Side-chain changes in a nanobody designed against a FeoA domain-containing protein

The target was a FeoA domain-containing protein from Proteinivoraceae, possibly a single domain of it: MFLSDCKRGDKVEIVDITDNWGRTVVIPFGIVKGSKVICQAVIPNGPVVIKKGQGTIALGYPLASKILVKRRWG

The starting binder was this nanobody: QVKLEESGGGSVQTGGSLRLTCAASGRGTIITAMGWFRQAPGKEREFVSGINFLLGKTGYADSVKGRFTISRDNAKNTVDLQMNSLKPEDTAIYYCAAVAAYYSGGILAIEMYWGQGTQVTVSS

Predicted complex (target, then binder):
């Protein structure tokens, strides 16, 4: 599923960033394959707010819709 | 907020050249990347070229490598796309894109902004 498809409270791991542009854009903020995040808020067709470590990041829909994630149970 | 202003589109014959320019402006934001996408009639918008300012990396779609060159003015938030050896398949609306990062209420927002688009037409 894409990060834009997650729901509040979902714990997810980034599997792939399917867009080369999107990948280079988010790498400096530590959003890479293997990153573990918690979806804190999801606005339909809008931004996704994630918790990564101690930081909170809001990603616009064009970026969030290109990030493949899998649910994690931990 | 980020405002993008594009210029330099137009019509040329096959083999010709055009130079596109995009300027980004906005207060309280950091522009972390800028680039170009294009959309031909009946097709999806596709990446053409971009510069990531934080990583110092430049990228090109395979279809334009060797013909297009993206450059940045270090003193300004502007990027130029030099398009050489143009082909009819390069005909499209070209959109400037910028990625901005800013803090709002303790949250780091990373958002993409689009320009209005500029038409590039390459005739046989």
């Amino acid at each position: 599923m894409f990060l834009s498809d997650c729901k509040r409270g979902d714990k997810v791991e980034i599997v792939d960033i399917t867009d080369n542009w999107g990948r280079t854009v988010v790498i400096p903020f530590g959003i890479v394959k293997g990153s573990k995040v918690i979806c804190q808020a999801v606005i339909p067709n809008g931004p996704v707010v994630i918790k990564k470590g101690q930081g909170t990041i809001a990603l616009g829909y064009p970026l969030a819709s290109k990030i493949l994630v899998k649910r994690r149970w931990g | 907020q980020v405002k993008l202003e594009e210029s330099g589109g137009g019509s040329v014959q096959t083999g010709g050249s055009l130079r596109l320019t995009c300027a980004a402006s906005g207060r309280g934001t950091i522009i972390t990347a800028m680039g170009w996408f294009r959309q031909a009639p009946g097709k999806e918008r596709e990446f053409v070229s971009g510069i990531n300012f934080l990583l110092g990396k430049t990228g090109y779609a395979d279809s334009v490598k060797g013909r297009f060159t993206i450059s940045r003015d270090n003193a300004k938030n502007t990027v130029d796309l030099q398009m050489n050896s143009l082909k009819p398949e390069d005909t499209a609306i070209y959109y400037c894109a910028a990625v901005a990062a800013y803090y709002s209420g303790g949250i780091l927002a990373i958002e993409m902004y689009w320009g209005q688009g500029t038409q590039v037409t390459v005739s046989s």

The site on the target combined a helix bearing Trp21, Thr24, Val25 and Ile27, a loop with Pro28 and Phe29, and a strand from Thr56 to Leu59, followed by Gly60, Pro62 and Leu63. The binder gathered several side chains around the tryptophan, set its CDR2 loop against the helix and adjoining loop, and ran CDR3 along the strand.

All the structures and binding effects I describe were computed, and none has been tested by experiment. Numbering is sequential along each chain and follows no antibody scheme. Every mutation was in the binder, and each variant was compared with the parent sequence, meaning the best design up to that point.

1. Introducing p.Leu108Phe and p.Ile110Thr into the binder greatly decreased its predicted affinity. Both original CDR3 residues had touched target Phe29 and made backbone hydrogen bonds to the target's strand, while Ile110 also reached target Ile57, Leu59 and Leu63. The variant could not be placed reliably. A bulky ring may have crowded the site, or a polar threonine may have suited it poorly.

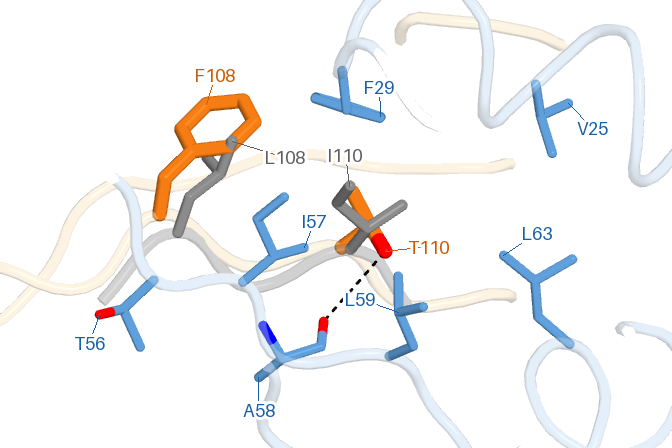
Mutations p.Ile110Thr and p.Leu108Phe, with old side chains gray, new ones orange, and target residues, including Phe29, Ile57 and Leu59, blue. These views use one predicted model apiece and draw its polar contacts as dashes; a bond that most other predictions lack is treated as absent in the text.

2. When p.Gly35Leu was modeled, the complex was destabilized. Binder Gly35, in CDR1, had only grazed target Trp21, and with leucine no dependable binding arrangement emerged. I suspect there was little room for a large side chain here.

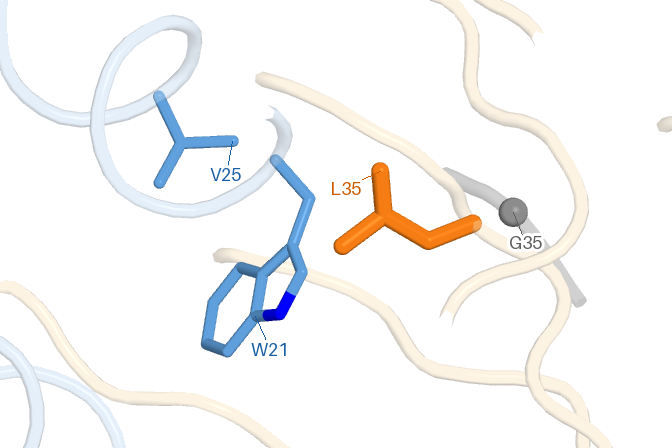
Mutation p.Gly35Leu beside target Trp21 and Val25.

3. The p.Gly56Asp variant kept about the same predicted affinity. Neither glycine nor aspartate at this CDR2 position made lasting contact with the target, which probably explains why the charge was tolerated. The starting design remained the parent sequence.

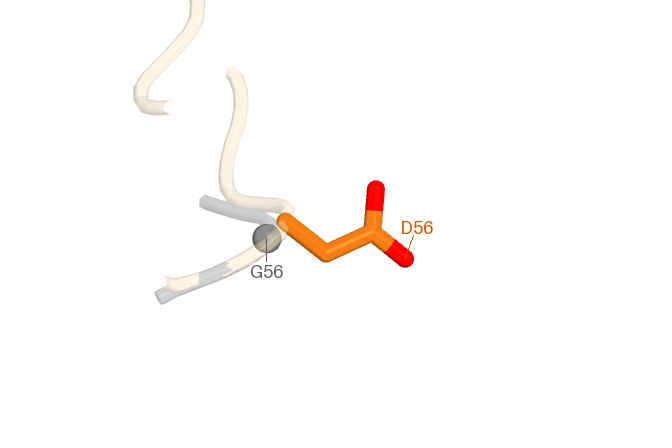
Mutation p.Gly56Asp, with no target residue close enough to draw.

4. Variant p.Gly35Leu, p.Leu55Arg and p.Leu108Phe, assessed against the target, showed a large loss in predicted affinity. Binder Leu55 in CDR2 had rested on target Ile27 and Pro28, a nonpolar patch unlikely to welcome arginine. The other mutations added bulk near target Trp21 and Phe29. With no trustworthy model of the complex, I could not divide the blame, although p.Gly35Leu had already been harmful alone.

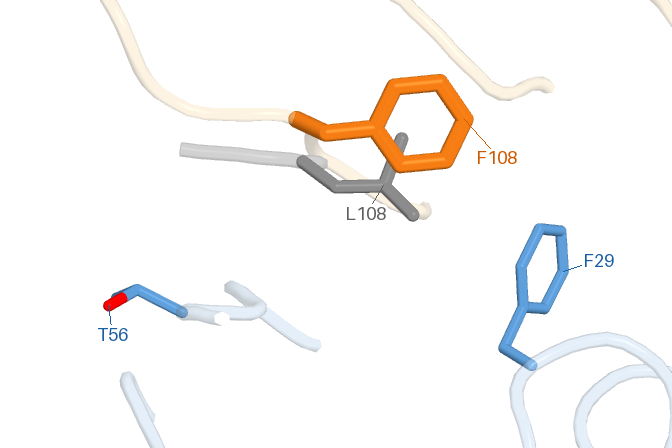
Mutation p.Leu108Phe near target Phe29 and Thr56, with the variant laid onto the earlier design's pose.

5. Mutation p.Thr29Val made predicted binding stronger. It exchanged a hydroxyl for a methyl group in CDR1 while keeping much the same shape. Neither residue consistently touched the target, so the contacts did not explain the gain. This variant became the parent sequence.

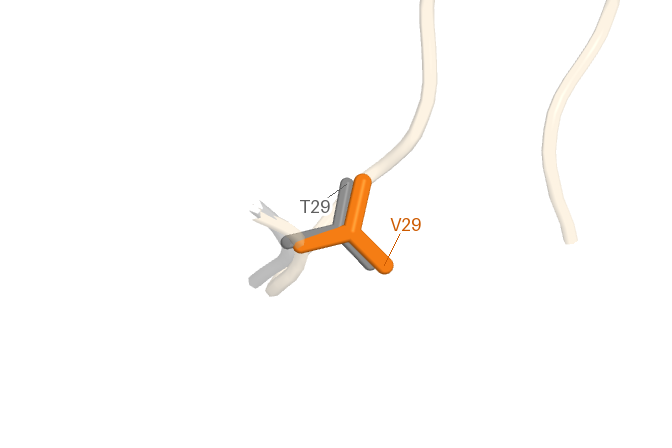
Mutation p.Thr29Val, with no target residue within drawing range.

6. The way I saw it, combining p.Gly56Asp, p.Thr58Ile and p.Met112Gln was a gain for predicted binding. In CDR3, Met112 had leaned against target Trp21 and Pro62, whereas Gln112 formed a hydrogen bond to that tryptophan. The two CDR2 positions had no persistent target contact before or after. Glutamine offers a polar amide at roughly methionine's reach, making the new bond a tempting explanation, but that mutation was never tested alone. All three were carried forward.

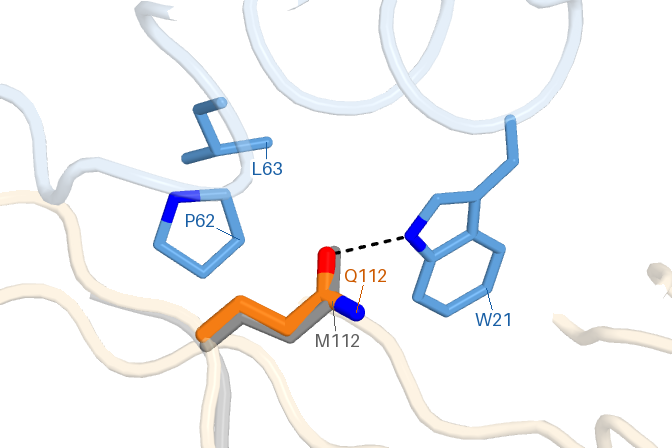
Mutation p.Met112Gln with target Trp21, Pro62 and Leu63.

7. Introducing p.Leu54Thr sharply decreased the binder's computed affinity. Leu54 in CDR2 had spanned target Pro28 and Phe29, but threonine reached only the proline. Binder Leu55 picked up a contact with target Ile27, which evidently did not compensate. The likely cost was losing a hydrophobic side chain long enough to meet the phenyl ring.

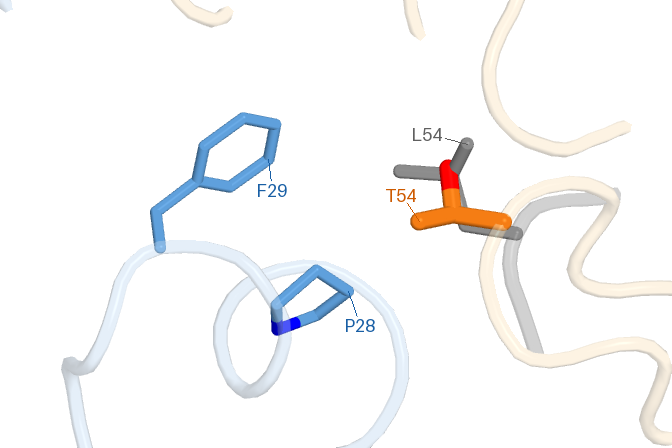
Mutation p.Leu54Thr facing target Pro28 and Phe29.

8. When p.Gly50Ile and p.Leu54His were modeled together, the complex was strongly destabilized. In CDR2, Gly50 had hardly reached target Trp21, while isoleucine pressed against both it and target Thr24. Binder Phe47, Leu55 and Ala97 also gained contacts, with target Asn20, Ile27 and Trp21 respectively. However, His54 missed target Phe29, binder Ala33 lost target Trp21, and binder Ile110 lost its backbone hydrogen bond to target Gly60. The new contacts seemingly came at the expense of more valuable ones.

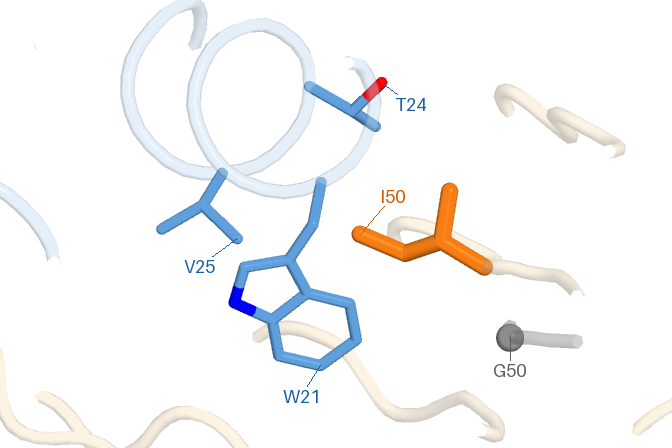
Mutation p.Gly50Ile next to target Trp21, Thr24 and Val25.

9. The p.Ile110Leu variant lost predicted affinity. Leucine preserved the backbone hydrogen bonds to target Ala58 and Gly60 and the packing with target Phe29, Leu59 and Leu63, but traded target Ile57 for Val25. Since leucine and isoleucine are isomers, this suggested that the position of the branch mattered to the fit along the strand.

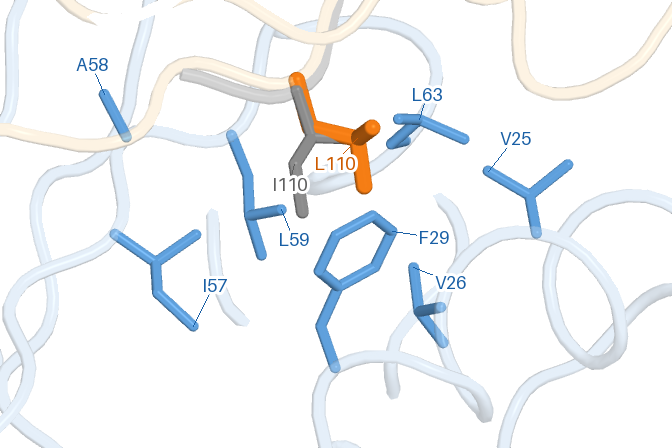
Mutation p.Ile110Leu among target Val25, Phe29, Ile57 and Leu59.

10. Variant p.Leu54Val, evaluated against the target, gave a large loss in computed affinity. Like threonine and histidine, valine retained target Pro28 and let go of target Phe29. Because valine is nonpolar, I inferred that hydrophobicity was insufficient here without leucine's reach and shape.

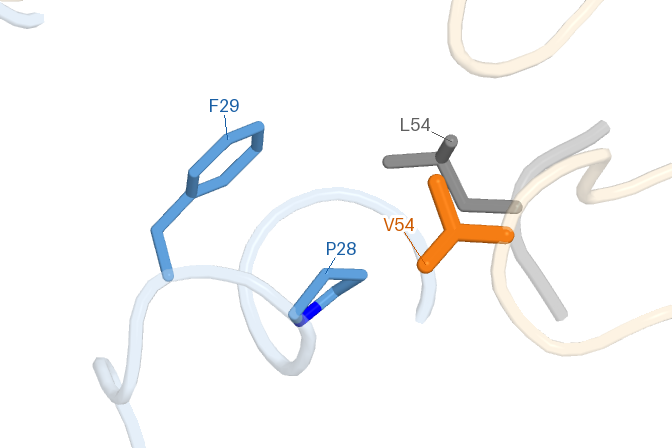
Mutation p.Leu54Val beside target Pro28 and Phe29.

11. Mutation p.Leu108Val made predicted binding much weaker. Valine still touched target Phe29 and kept the backbone hydrogen bonds to target Thr56 and Ala58, so the contacts alone did not account for the result. Perhaps the shorter side chain covered the ring less snugly.

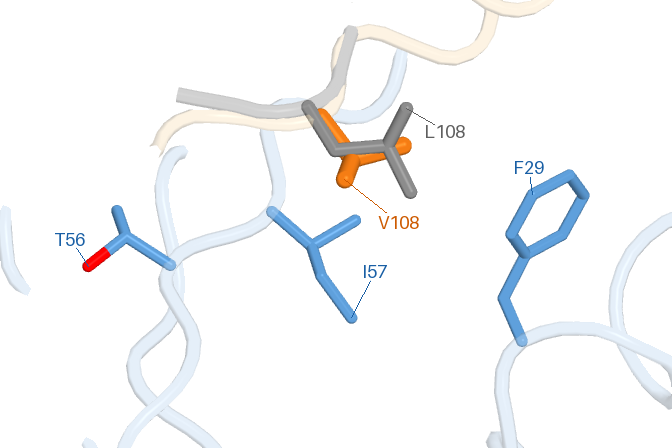
Mutation p.Leu108Val with target Phe29, Thr56 and Ile57.

12. As I read it, p.Leu55Ala was a heavy loss for predicted binding. In this parent sequence, Leu55 lay against target Pro28, and trimming it to a methyl group left the binder without a convincing placement. The proline's nonpolar ring apparently needed a more substantial partner.

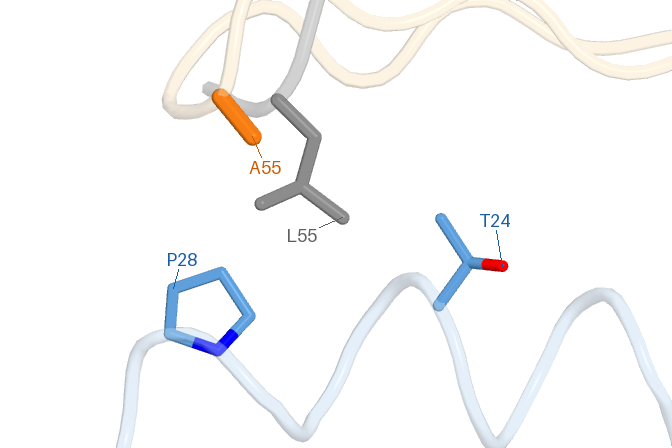
Mutation p.Leu55Ala near target Thr24 and Pro28.

13. Introducing p.Ala33Ile and p.Leu108Ile greatly decreased the binder's expected affinity. Ala33 in CDR1 had sat against target Trp21, and binder Leu108 against target Phe29. No reliable complex emerged for comparison. Crowding at the tryptophan and altered branching beside the phenylalanine were both plausible causes, and this variant could not separate them.

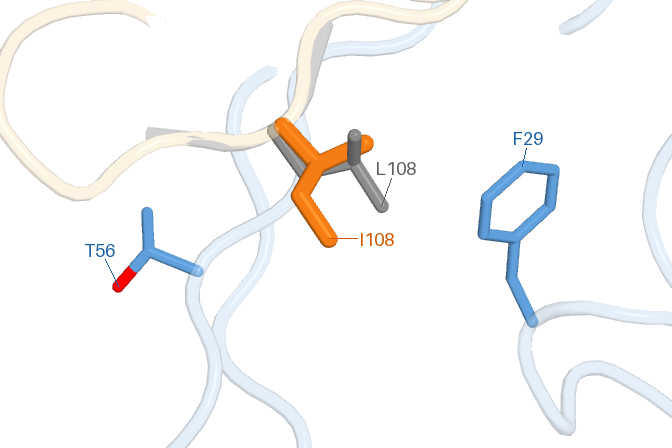
Mutation p.Leu108Ile alongside target Phe29 and Thr56.

14. When p.Leu54Ile, p.Gly106Asp and p.Ile110Tyr were modeled, the complex was severely destabilized. Binder Leu54 and Ile110 had both met target Phe29, while Gly106 in CDR3 had just brushed target Thr56. The variant's position on the target was uncertain. Tyrosine may have been too large for the space isoleucine filled, though either companion mutation could have contributed.

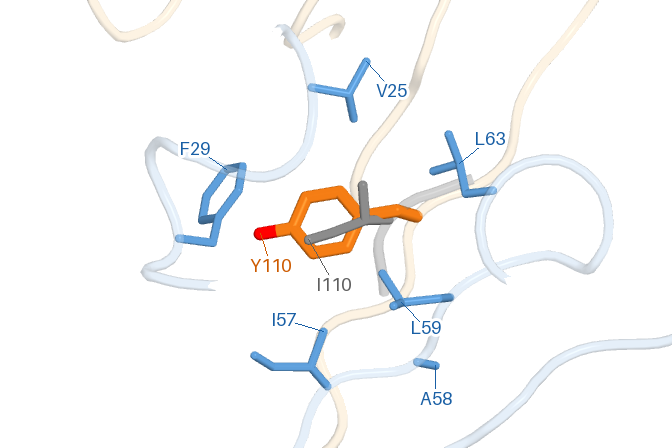
Mutation p.Ile110Tyr among target Phe29, Ile57, Leu59 and Leu63.

15. The variant carrying p.Met34Thr and p.Tyr102Arg gained predicted affinity. Position 34 in CDR1 only skimmed target Trp21 with either side chain, and position 102 in CDR3 held no stable contact before or after. Binder Ile107 even lost its contact with target Ile57, so the interface offered no clear explanation. Both mutations entered the parent sequence.

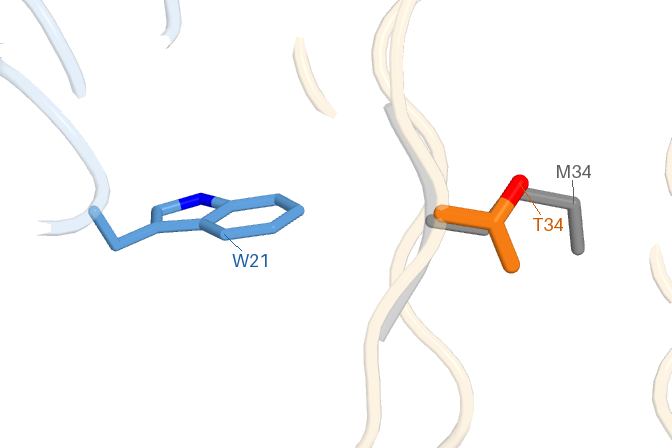
Mutation p.Met34Thr near target Trp21.

16. Variant p.Thr34Met with p.Ile110Leu, assessed against the target, showed a loss in predicted affinity. The restored methionine made the same glancing contact with target Trp21. Leu110 kept its backbone hydrogen bonds but no longer reached target Ile57 or Leu63. That poorer packing may have been enough, leaving the reversal's own effect unresolved.

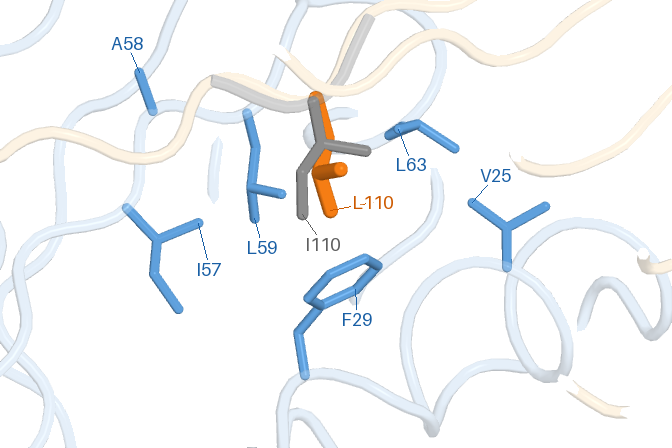
Mutation p.Ile110Leu with target Phe29, Ile57, Leu59 and Leu63.

17. Together, p.Ala33Gly, p.Ile110Leu and p.Glu111Ser made predicted binding far weaker. Glycine removed the methyl group that had met target Trp21, while Glu111 in CDR3 had had no regular partner on the target. No credible bound arrangement was found. The loss exceeded that seen earlier for p.Ile110Leu alone, suggesting that at least one other mutation added harm.

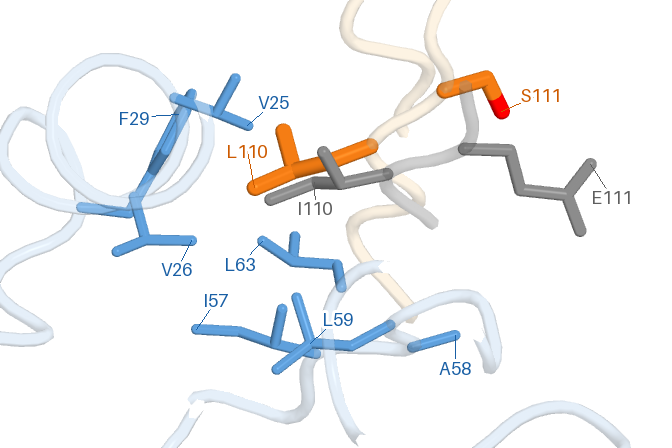
Mutations p.Ile110Leu and p.Glu111Ser with target Val25, Phe29, Ile57 and Leu59.

18. To my eye, p.Ile110Leu alone on the current parent sequence was a loss for predicted binding. Leucine held on to target Phe29 and Leu59 and to the backbone hydrogen bonds, but gave up target Ile57 and Leu63. Whenever a Leu110 variant could be placed, its contact with target Ile57 was missing, which supported a preference for isoleucine's shape.

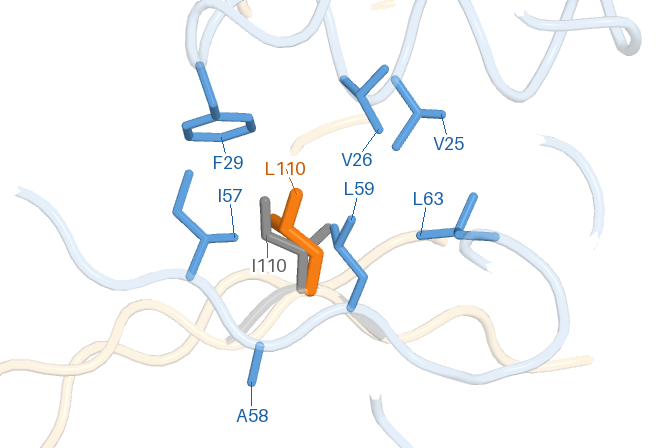
Mutation p.Ile110Leu amid target Val25, Phe29, Ile57, Leu59 and Leu63.

19. Introducing p.Asn52Tyr increased the binder's predicted affinity. Asn52 in CDR2 had touched target Thr24 and hydrogen-bonded to its backbone. Tyrosine gave up that bond and spread across target Trp21, Thr24 and Val25. Meanwhile, binder Ala101 gained contact with target Phe29, and binder Ile110 lost target Leu63. Broad aromatic packing on this largely nonpolar helix face probably outweighed the lost bond, and the mutation was kept.

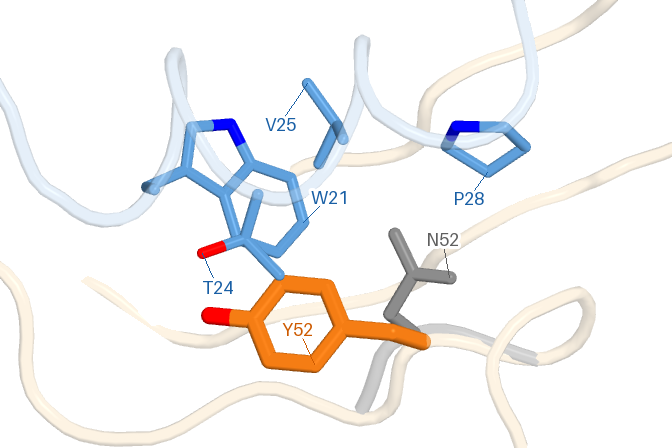
Mutation p.Asn52Tyr with target Trp21, Thr24, Val25 and Pro28.

That last variant was the best overall, with a confidently modeled interface and far better predicted binding than the start. It carried p.Thr29Val, p.Met34Thr, p.Asn52Tyr, p.Gly56Asp, p.Thr58Ile, p.Tyr102Arg and p.Met112Gln.

Its sequence was: QVKLEESGGGSVQTGGSLRLTCAASGRGVIITATGWFRQAPGKEREFVSGIYFLLDKIGYADSVKGRFTISRDNAKNTVDLQMNSLKPEDTAIYYCAAVAARYSGGILAIEQYWGQGTQVTVSS

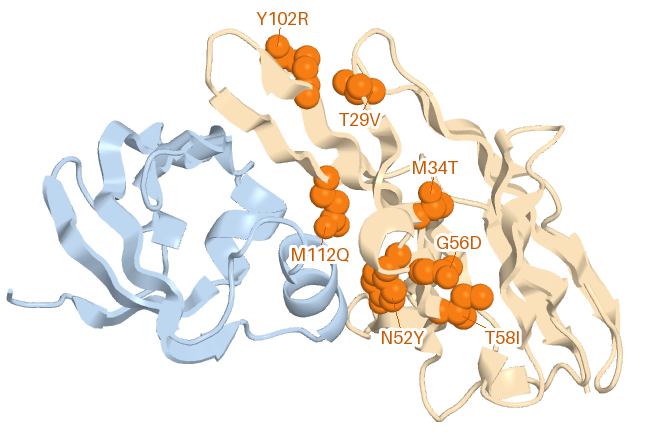
The final complex, with the target pale blue, the binder pale orange, and side chains that differ from the start as orange spheres.

So what did this target want from a binder? Around target Trp21, the predictions favored a close-fitting enclosure, built from the binder's small Ala33, nonpolar Val99, framework Phe37 and Phe47, and aromatic Tyr52. Binder Gln112 added a hydrogen bond, though its benefit was seen only in combination. They also favored binder Val29 and the pairing of Thr34 with Arg102, for reasons the contacts left open.

Around target Pro28 and Phe29 and along the strand, the predictions favored leucine at binder positions 54, 55 and 108 and isoleucine at 110, with the backbone of 108 and 110 bonded to target Thr56, Ala58 and Gly60. They argued against shortening those leucines, moving the branch at 110 or putting leucine in place of binder Gly35, and, less directly, against resizing binder Ala33. On this largely hydrophobic site, the models preferred particular side-chain shapes, and even a conservative substitution could be costly.